# Shaping a minibinder against a CBS domain-containing protein

The target is a CBS domain-containing protein from unclassified Acidobacteriota. The site is mostly helical, with hydrophobic side chains lying among charged and polar ones.

Target sequence: MEAYISSVTAKRSTKQSSAGFCRRFRMSEETLVKDVMSSPVITISAQSELLDVALLMRQSGIRHVLVMEGERLVGVLTDRDMQRCAPSRLVPITQEEYNAVFENTSVERVMTRDPRTIQPQAKLLDAIAAFQEMRHGCLPVVDAGRVVGILTRWDLLEAFRQTLLGLPISRPASLQR

The starting minibinder, 71 residues long: MLERFIENLRNYPDIDDPIDVALLRRWVFMQVRRGRFDESFLDGLAPRVQEIIREEYEAVLRELRERRRRR

Computed backbone of the complex, before any changes:
């Protein structure tokens, strides 16, 4: 039963306050994906079942899960994808039949394969343009073949909210909404 | 993770989503497999949540009995 605890004694990031002017972290043309993205990311194995995803989404408050094979990103699974796989409430089925769908369907059968990604050094404006083309609001952030974050529309809204409130932009931990 | 889901139902007892019932069934199955299912676990949960858990408990027991009858 030994999980390797690569337990990170995660030191709290020290808030930096300097000079007292508000524009240091406002969104601008120069804002980068890494300034706004959620990290670390929450992931699941491609061989997991849909019920594992449902639990993960509910317990972590997330709507987008990155799907991995080992260290490689192979897909994305969203709450919308989960809804598409669920039996319609308009069709009379038993709870037992409903459960079987979620217990017997692997993530890899449902996920969006080979998702579009973006680099952490990309400008935020490029990410926004990508969201407009994709019709869905999730961009895994990949650096040198490794997943380092995820950018969602919620991250953009939170950064905008912080800017309107005159707060510096801070990356929220694990908000893969 | 399942334990946190169960504890959250004390504060948010509405089960409107069939996925929640599936999660309750998985929790029940794990308790039965571990020999740990006890009615006292239900104390403090809303009556509707208790009813659903009991229904899933009976379903799990039926499934396990059927598996034992097969060769």
């Amino acid at each position: 039963m030994e999980a390797y605890i690569s337990s990170v004694t995660a030191k709290r990031s020290t808030k930096q306050s300097s000079a007292g002017f508000c524009r240091r972290f406002r969104m601008s043309e120069e804002t980068l994906v890494k300034d706004v993205m959620s990290s670390p990311v929450i992931t699941i194995s491609a061989q997991s079942e849909l019920l594992d995803v449902a639990l993960l989404m509910r317990q972590s408050g997330i709507r987008h899960v990155l799907v991995m094979e080992g260290e490689r990103l192979v897909g994305v699974l969203t709450d919308r994808d989960m809804q598409r796989c669920a039996p319609s409430r308009l069709v009379p089925i038993t709870q037992e039949e409903y459960n079987a769908v979620f217990e017997n369907t692997s993530v890899e059968r449902v996920m969006t394969r080979d998702p579009r990604t973006i680099q952490p050094q990309a400008k935020l404006l490029d990410a926004i343009a990508a969201f407009q083309e994709m019709r869905h609001g999730c961009l895994p952030v990949v650096d040198a073949g490794r997943v380092v974050g995820i950018l969602t529309r919620w991250d953009l809204l939170e950064a905008f909210r912080q800017t309107l409130l005159g707060l510096p932009i801070s990356r929220p931990a694990s908000l893969q909404r | 993770m399942l334990e946190r889901f169960i504890e959250n139902l004390r504060n948010y007892p509405d089960i409107d989503d069939p996925i929640d019932v599936a999660l309750l069934r998985r929790w029940v199955f794990m308790q039965v497999r571990r020999g740990r299912f006890d009615e006292s676990f239900l104390d403090g949960l809303a009556p509707r949540v208790q009813e659903i858990i009991r229904e899933e408990y009976e379903a799990v027991l039926r499934e396990l009995r059927e598996r034992r009858r097969r060769r």

The binder's second helix lies against target Leu51, Leu55, Arg58 and the stretch from Gln95 to Phe102, while its N-terminus and first helix meet target Leu55 and Gln59. All structures and binding changes described here are computational predictions, not experimental observations. Each trial modifies the baseline, meaning the best design so far.

## The second helix and its first turn

Trial 1 makes Arg25Gln in the binder's second helix, where the arginine only grazes target Asn99. The variant is expected to surpass the baseline in binding, and it becomes the new baseline. Gln25 hydrogen-bonds to target Asn99, probably because the shorter side chain places its amide at a suitable distance. Elsewhere in the binder, Ala22 leaves target Asn99, Phe5 settles against target Leu55, and Met1 gains a backbone hydrogen bond with target Gln59.

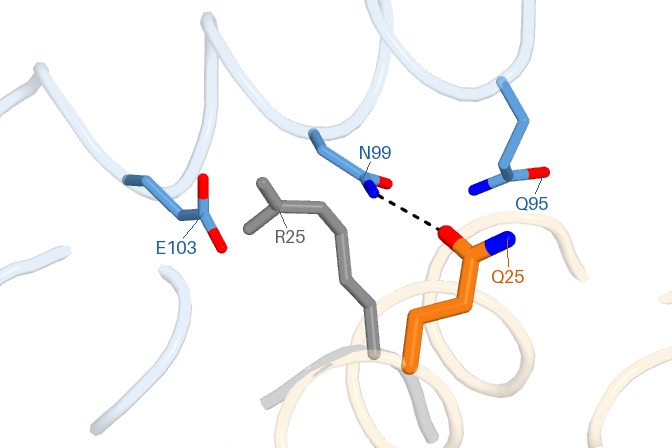
Arg25Gln is shown with the old side chain in gray, the new one in orange, and target Gln95, Asn99 and Glu103 in blue. The close-ups each come from a single predicted structure, whose polar contacts are dashed; only those that persist from model to model count as bonds in the text.

Trial 2 tests Pro18Ser at the start of that helix, where proline rests on target Tyr98 and forms a backbone hydrogen bond with target Gln95. Predicted recognition of the target is far poorer, so proline stays. No reliable binding arrangement emerges. Serine may lose both the ring's packing and its restraint on the backbone.

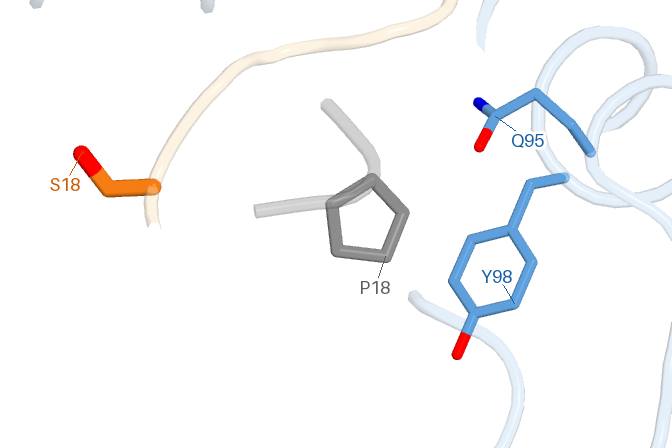
Pro18Ser is overlaid on the baseline pose beside target Gln95 and Tyr98.

Trial 3 introduces Leu23Trp, replacing a second-helix leucine that touches target Leu51 and Leu55. The change sharply decreases predicted affinity and is dropped. The variant cannot be placed with confidence; the large indole may not fit against the target helix.

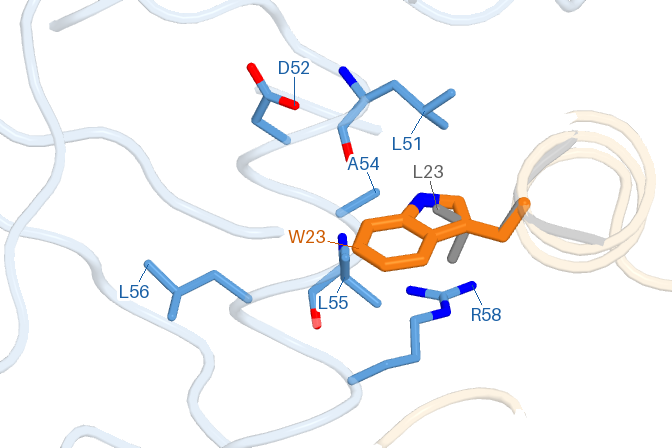
Leu23Trp is overlaid on the baseline pose near target Leu51, Ala54, Leu55 and Arg58.

Trial 4, Pro18Thr, replaces the proline that meets target Gln95 and Tyr98. This binder is predicted to bind far less avidly than the baseline and is set aside. Its position on the target is uncertain. Threonine has one more methyl group than serine, but apparently cannot stand in for the ring either.

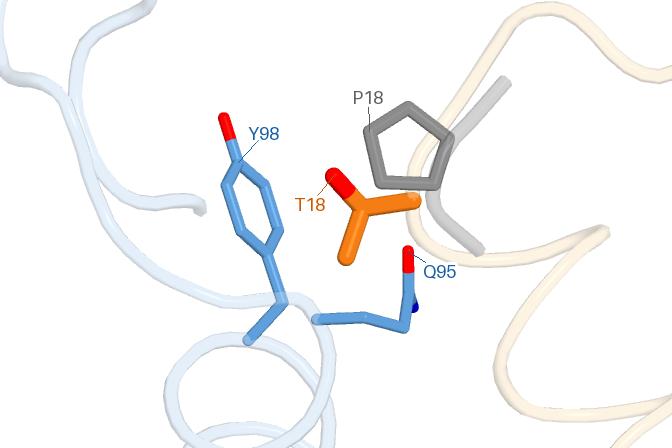
Pro18Thr is superimposed on the baseline pose with target Gln95 and Tyr98.

Trial 5 makes Ala22Ile in the second helix, where the baseline's alanine touches target Leu51. Under this substitution, modelled binding is worse, and alanine remains. There is no dependable pose to inspect, but a branched side chain could crowd a space that suits a methyl group.

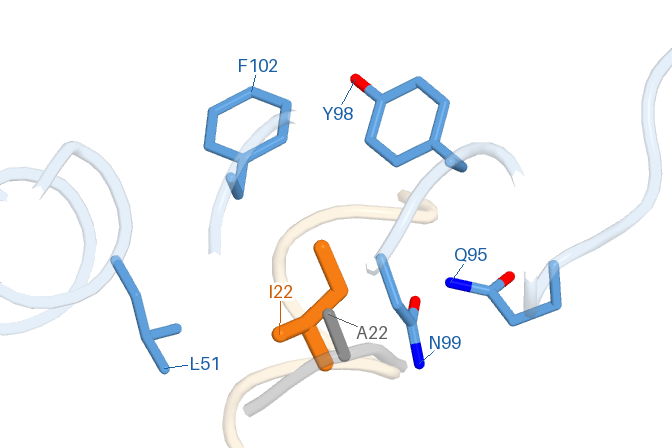
Ala22Ile is shown among target Leu51, Tyr98, Asn99 and Phe102.

## Contacts around target Leu55 and Arg58

Trial 6 combines Phe5Tyr + Asp20Glu + Val21Ala + Leu23Lys. In the first helix, Phe5 touches target Leu55. In the second, Asp20 forms a salt bridge with target Arg58, Val21 meets target Gln95, and Leu23 contacts target Leu51 and Leu55. What follows is a large predicted impairment, and none is kept. No convincing complex forms in the model. Putting a charged lysine against leucines is a plausible cause, though the substitutions cannot be separated.

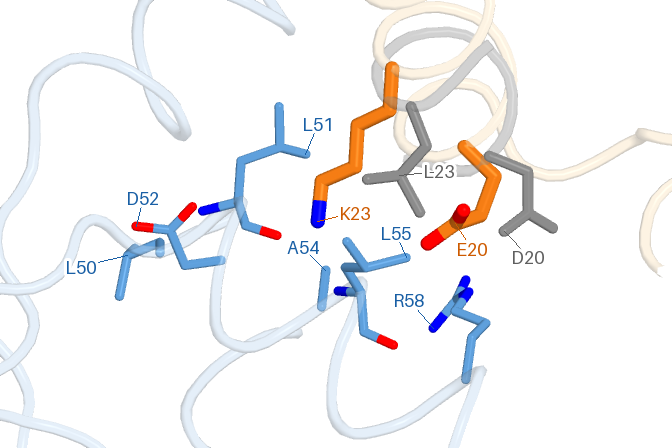
Leu23Lys and Asp20Glu are overlaid on the baseline pose near target Leu51, Leu55 and Arg58.

Trial 7 pairs Pro18Gly + Leu23Phe, changing the proline against target Gln95 and Tyr98 and the leucine against target Leu51 and Leu55. The variant is expected to fall far short of the baseline and is discarded. Its placement is unresolved. Glycine's flexibility, phenylalanine's bulk or both could be responsible.

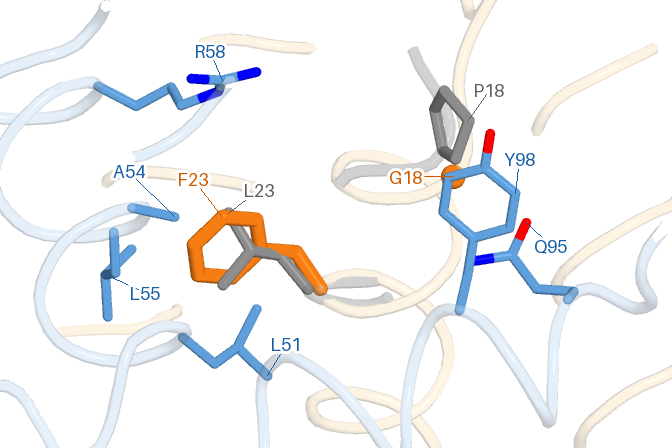
Pro18Gly + Leu23Phe is superimposed on the baseline pose beside target Leu51, Leu55, Gln95 and Tyr98.

Trial 8 makes Leu23Ile, again at the contact with target Leu51 and Leu55. Predicted recognition is better, and this becomes the baseline. Ile23 keeps target Leu55 and exchanges Leu51 for Ala54 and Arg58. Isoleucine has leucine's size but branches nearer the backbone, which suggests that shape makes the difference.

Other binder residues adjust. Ile19 gains a backbone hydrogen bond with target Tyr98, Ala22 touches that same tyrosine, and Phe5 reaches target Gln59. Met1 and Leu2 release target Leu55, and Met1 loses its hydrogen bond with target Gln59.

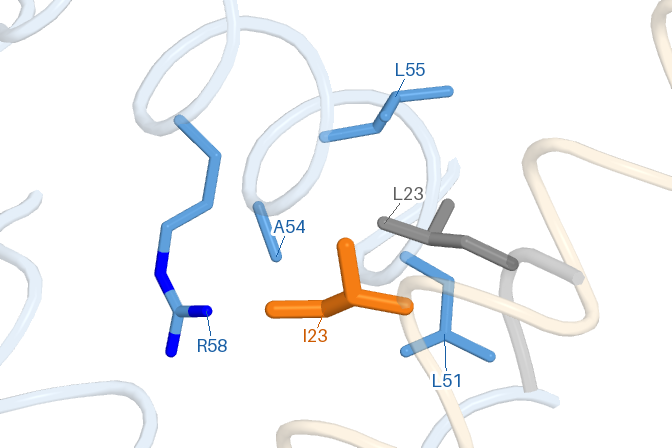
Leu23Ile is shown with target Leu51, Ala54, Leu55 and Arg58.

## Both ends of the second helix and the binder's N-terminus

Trial 9 combines Arg4Pro + Phe5Gln + Pro18Glu + Arg26Glu. Binder Arg4 hydrogen-bonds to the backbone of target Ser60 and lies near the like-charged target Arg177, while Phe5 covers target Leu55, Arg58 and Gln59. Binder Pro18 meets target Gln95 and Tyr98, and Arg26 touches target Leu51 and pairs with target Asp52. Together the changes greatly decrease predicted affinity, so the baseline stands. The model gives no trustworthy arrangement. Charge reversal beside target Asp52, lost hydrophobic packing and altered backbone preferences could all contribute.

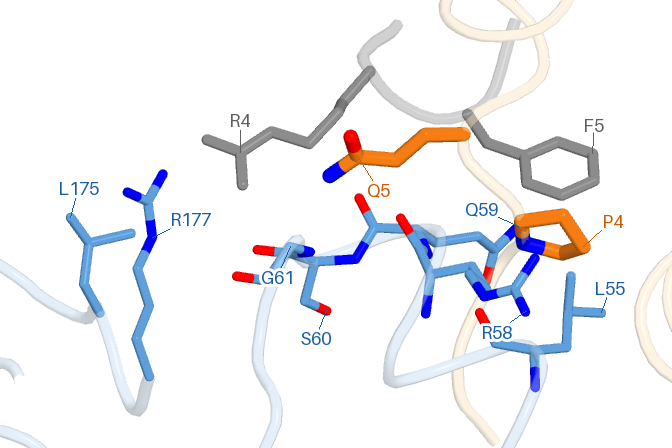
Arg4Pro and Phe5Gln are overlaid on the baseline pose near target Leu55, Arg58, Gln59, Ser60 and Arg177.

Trial 10 makes Ile19Leu + Met30Asn in the second helix. Ile19 lies against target Tyr98 and Phe102, with a backbone hydrogen bond to the tyrosine, while Met30 only brushes target Asp52. This binder is expected to bind more avidly than the baseline, and both substitutions carry forward. Leu19 preserves the isoleucine's contacts, and Asn30 hydrogen-bonds to target Asp52. An amide suits a carboxylate better than methionine does, although improved fit at position 19 may also matter.

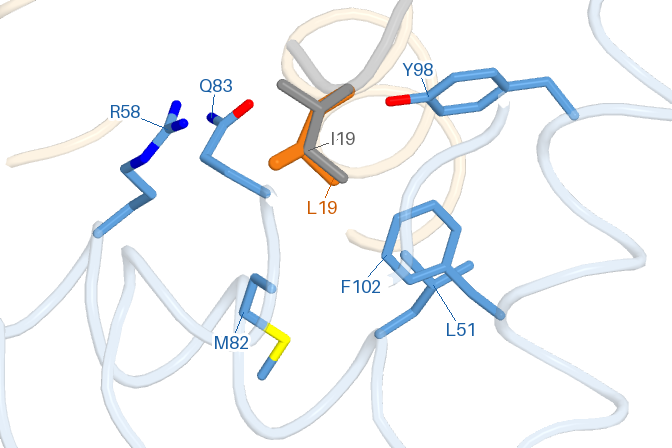
Ile19Leu is shown among target Arg58, Met82, Tyr98 and Phe102.

Trial 11 introduces Met1Ser + Leu2Asp + Ile6Leu + Asn11Ser at the N-terminus and in the first helix, where none of the old residues holds a steady target contact. Computed binding is better, and all four join the baseline. Ser1 forms a backbone-to-backbone hydrogen bond with target Gln59, and Asp2 also hydrogen-bonds to that glutamine. Binder Leu6 and Ser11 make no lasting contact. The new polar bonds are a likely explanation, but no substitution is tested alone.

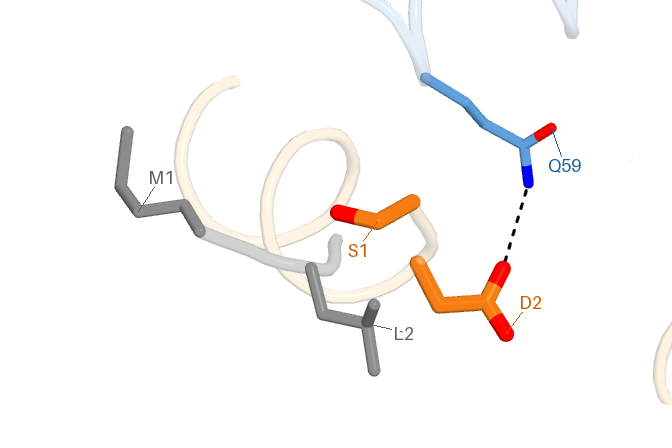
Met1Ser and Leu2Asp are shown beside target Gln59, with the previous binder overlaid on the new pose.

Trial 12 tests Pro18Ile at the contact with target Gln95 and Tyr98. The predicted result is severe impairment, and proline is retained. No reliable pose is found. Since isoleucine is nonpolar, hydrophobicity alone seems insufficient here, pointing to proline's ring shape or backbone restraint.

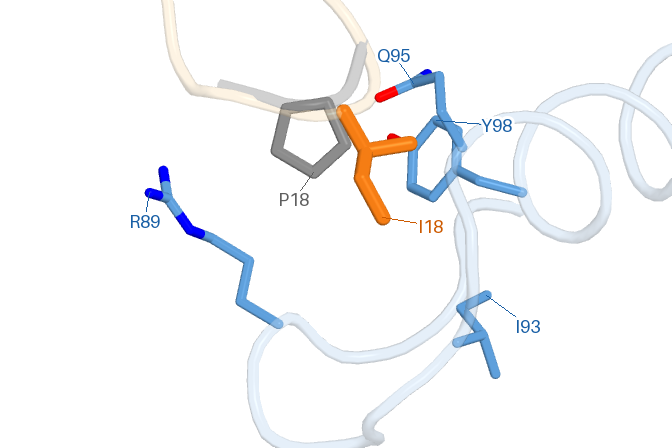
Pro18Ile is overlaid on the baseline pose with target Arg89, Ile93, Gln95 and Tyr98.

Trial 13 pairs Phe5Tyr + Glu7Arg in the first helix. Phe5 rests on target Leu55 and Arg58, whereas Glu7 has no steady partner on the target. The variant is expected to surpass the baseline, and both substitutions are kept. Tyr5 makes the same contacts and Arg7 gains none, so the contacts do not explain the improvement. The result does suggest that tyrosine was not the main problem in trial 6.

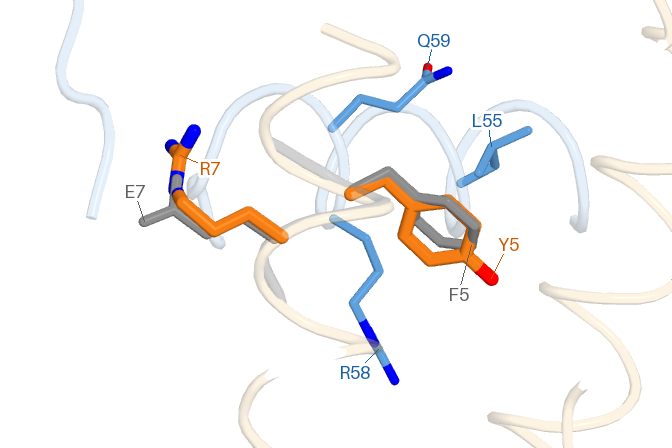
Phe5Tyr + Glu7Arg is shown with target Leu55, Arg58 and Gln59.

## The surface around target Gln95

Trial 14 makes Val21Asn, replacing the second-helix valine that leans on target Gln95. Predicted recognition is far poorer, so valine stays. The variant has no well-defined placement. Asparagine may lose valine's nonpolar packing or destabilize the helix, even though it could in principle hydrogen-bond to a glutamine.

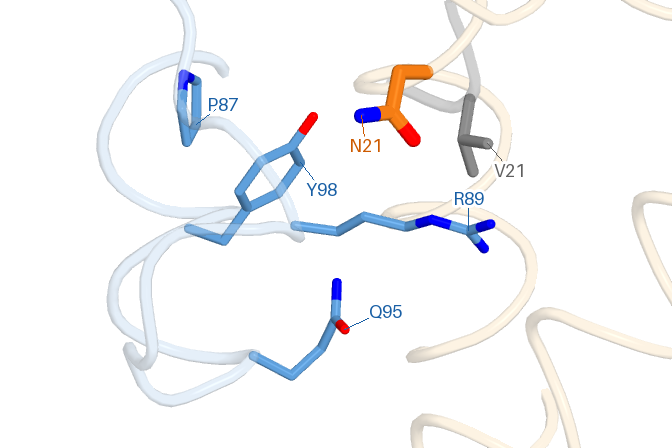
Val21Asn is shown near target Pro87, Arg89, Gln95 and Tyr98.

Trial 15 combines Asp16Ala + Pro18Leu. Asp16 sits in a binder loop without steady target contact, while Pro18 meets target Gln95 and Tyr98. The pair strongly decreases predicted affinity and is not adopted. The complex is again uncertain. Loss of proline is the likelier cause given the single substitutions there, though Asp16Ala may contribute.

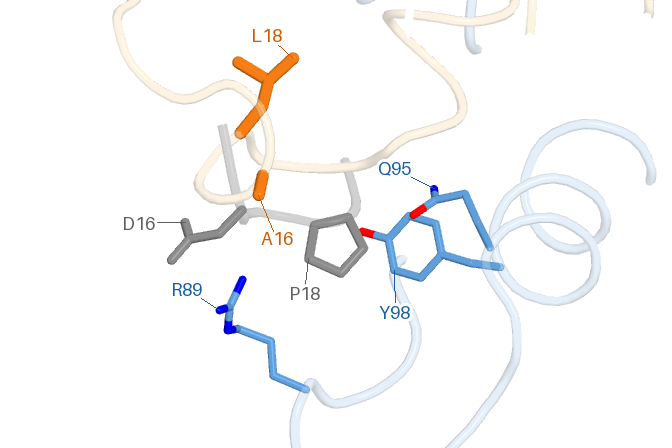
Asp16Ala + Pro18Leu is overlaid on the baseline pose beside target Arg89, Gln95 and Tyr98.

## The whole interface

The best design comes from trial 13 and carries Met1Ser + Leu2Asp + Phe5Tyr + Ile6Leu + Glu7Arg + Asn11Ser + Ile19Leu + Leu23Ile + Arg25Gln + Met30Asn. It is predicted to bind far better than the starting design, with a confidently modelled interface.

Its sequence: SDERYLRNLRSYPDIDDPLDVAILQRWVFNQVRRGRFDESFLDGLAPRVQEIIREEYEAVLRELRERRRRR

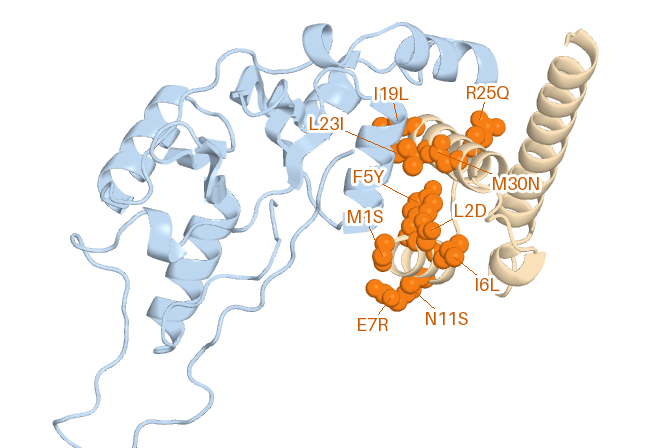
The final complex is shown with the target in pale blue, the binder in pale orange, and side chains that differ from the start as orange spheres.

The predictions favor a compact nonpolar face on the binder's second helix: Pro18 against target Gln95 and Tyr98, Leu19 against target Tyr98 and Phe102, Val21 on target Gln95, a small Ala22, and Ile23 against target Ala54, Leu55 and Arg58. Aromatic binder residues Tyr5 and Trp27 add cover over target Leu55.

Around this core, the favored design supplies complementary polar groups. Binder Asp17, Asp20 and Arg26 form salt bridges with target Arg89, Arg58 and Asp52, respectively, although no trial isolates their value. Amides at binder positions 25 and 30 hydrogen-bond to target Asn99 and Asp52, and a polar N-terminus engages target Gln59.

The predictions argue against replacing binder Pro18, enlarging Ala22 to isoleucine, or placing asparagine at 21 or tryptophan at 23. Phenylalanine or lysine at 23 and charge reversal at 26 are also suspect, though they appear only in combinations.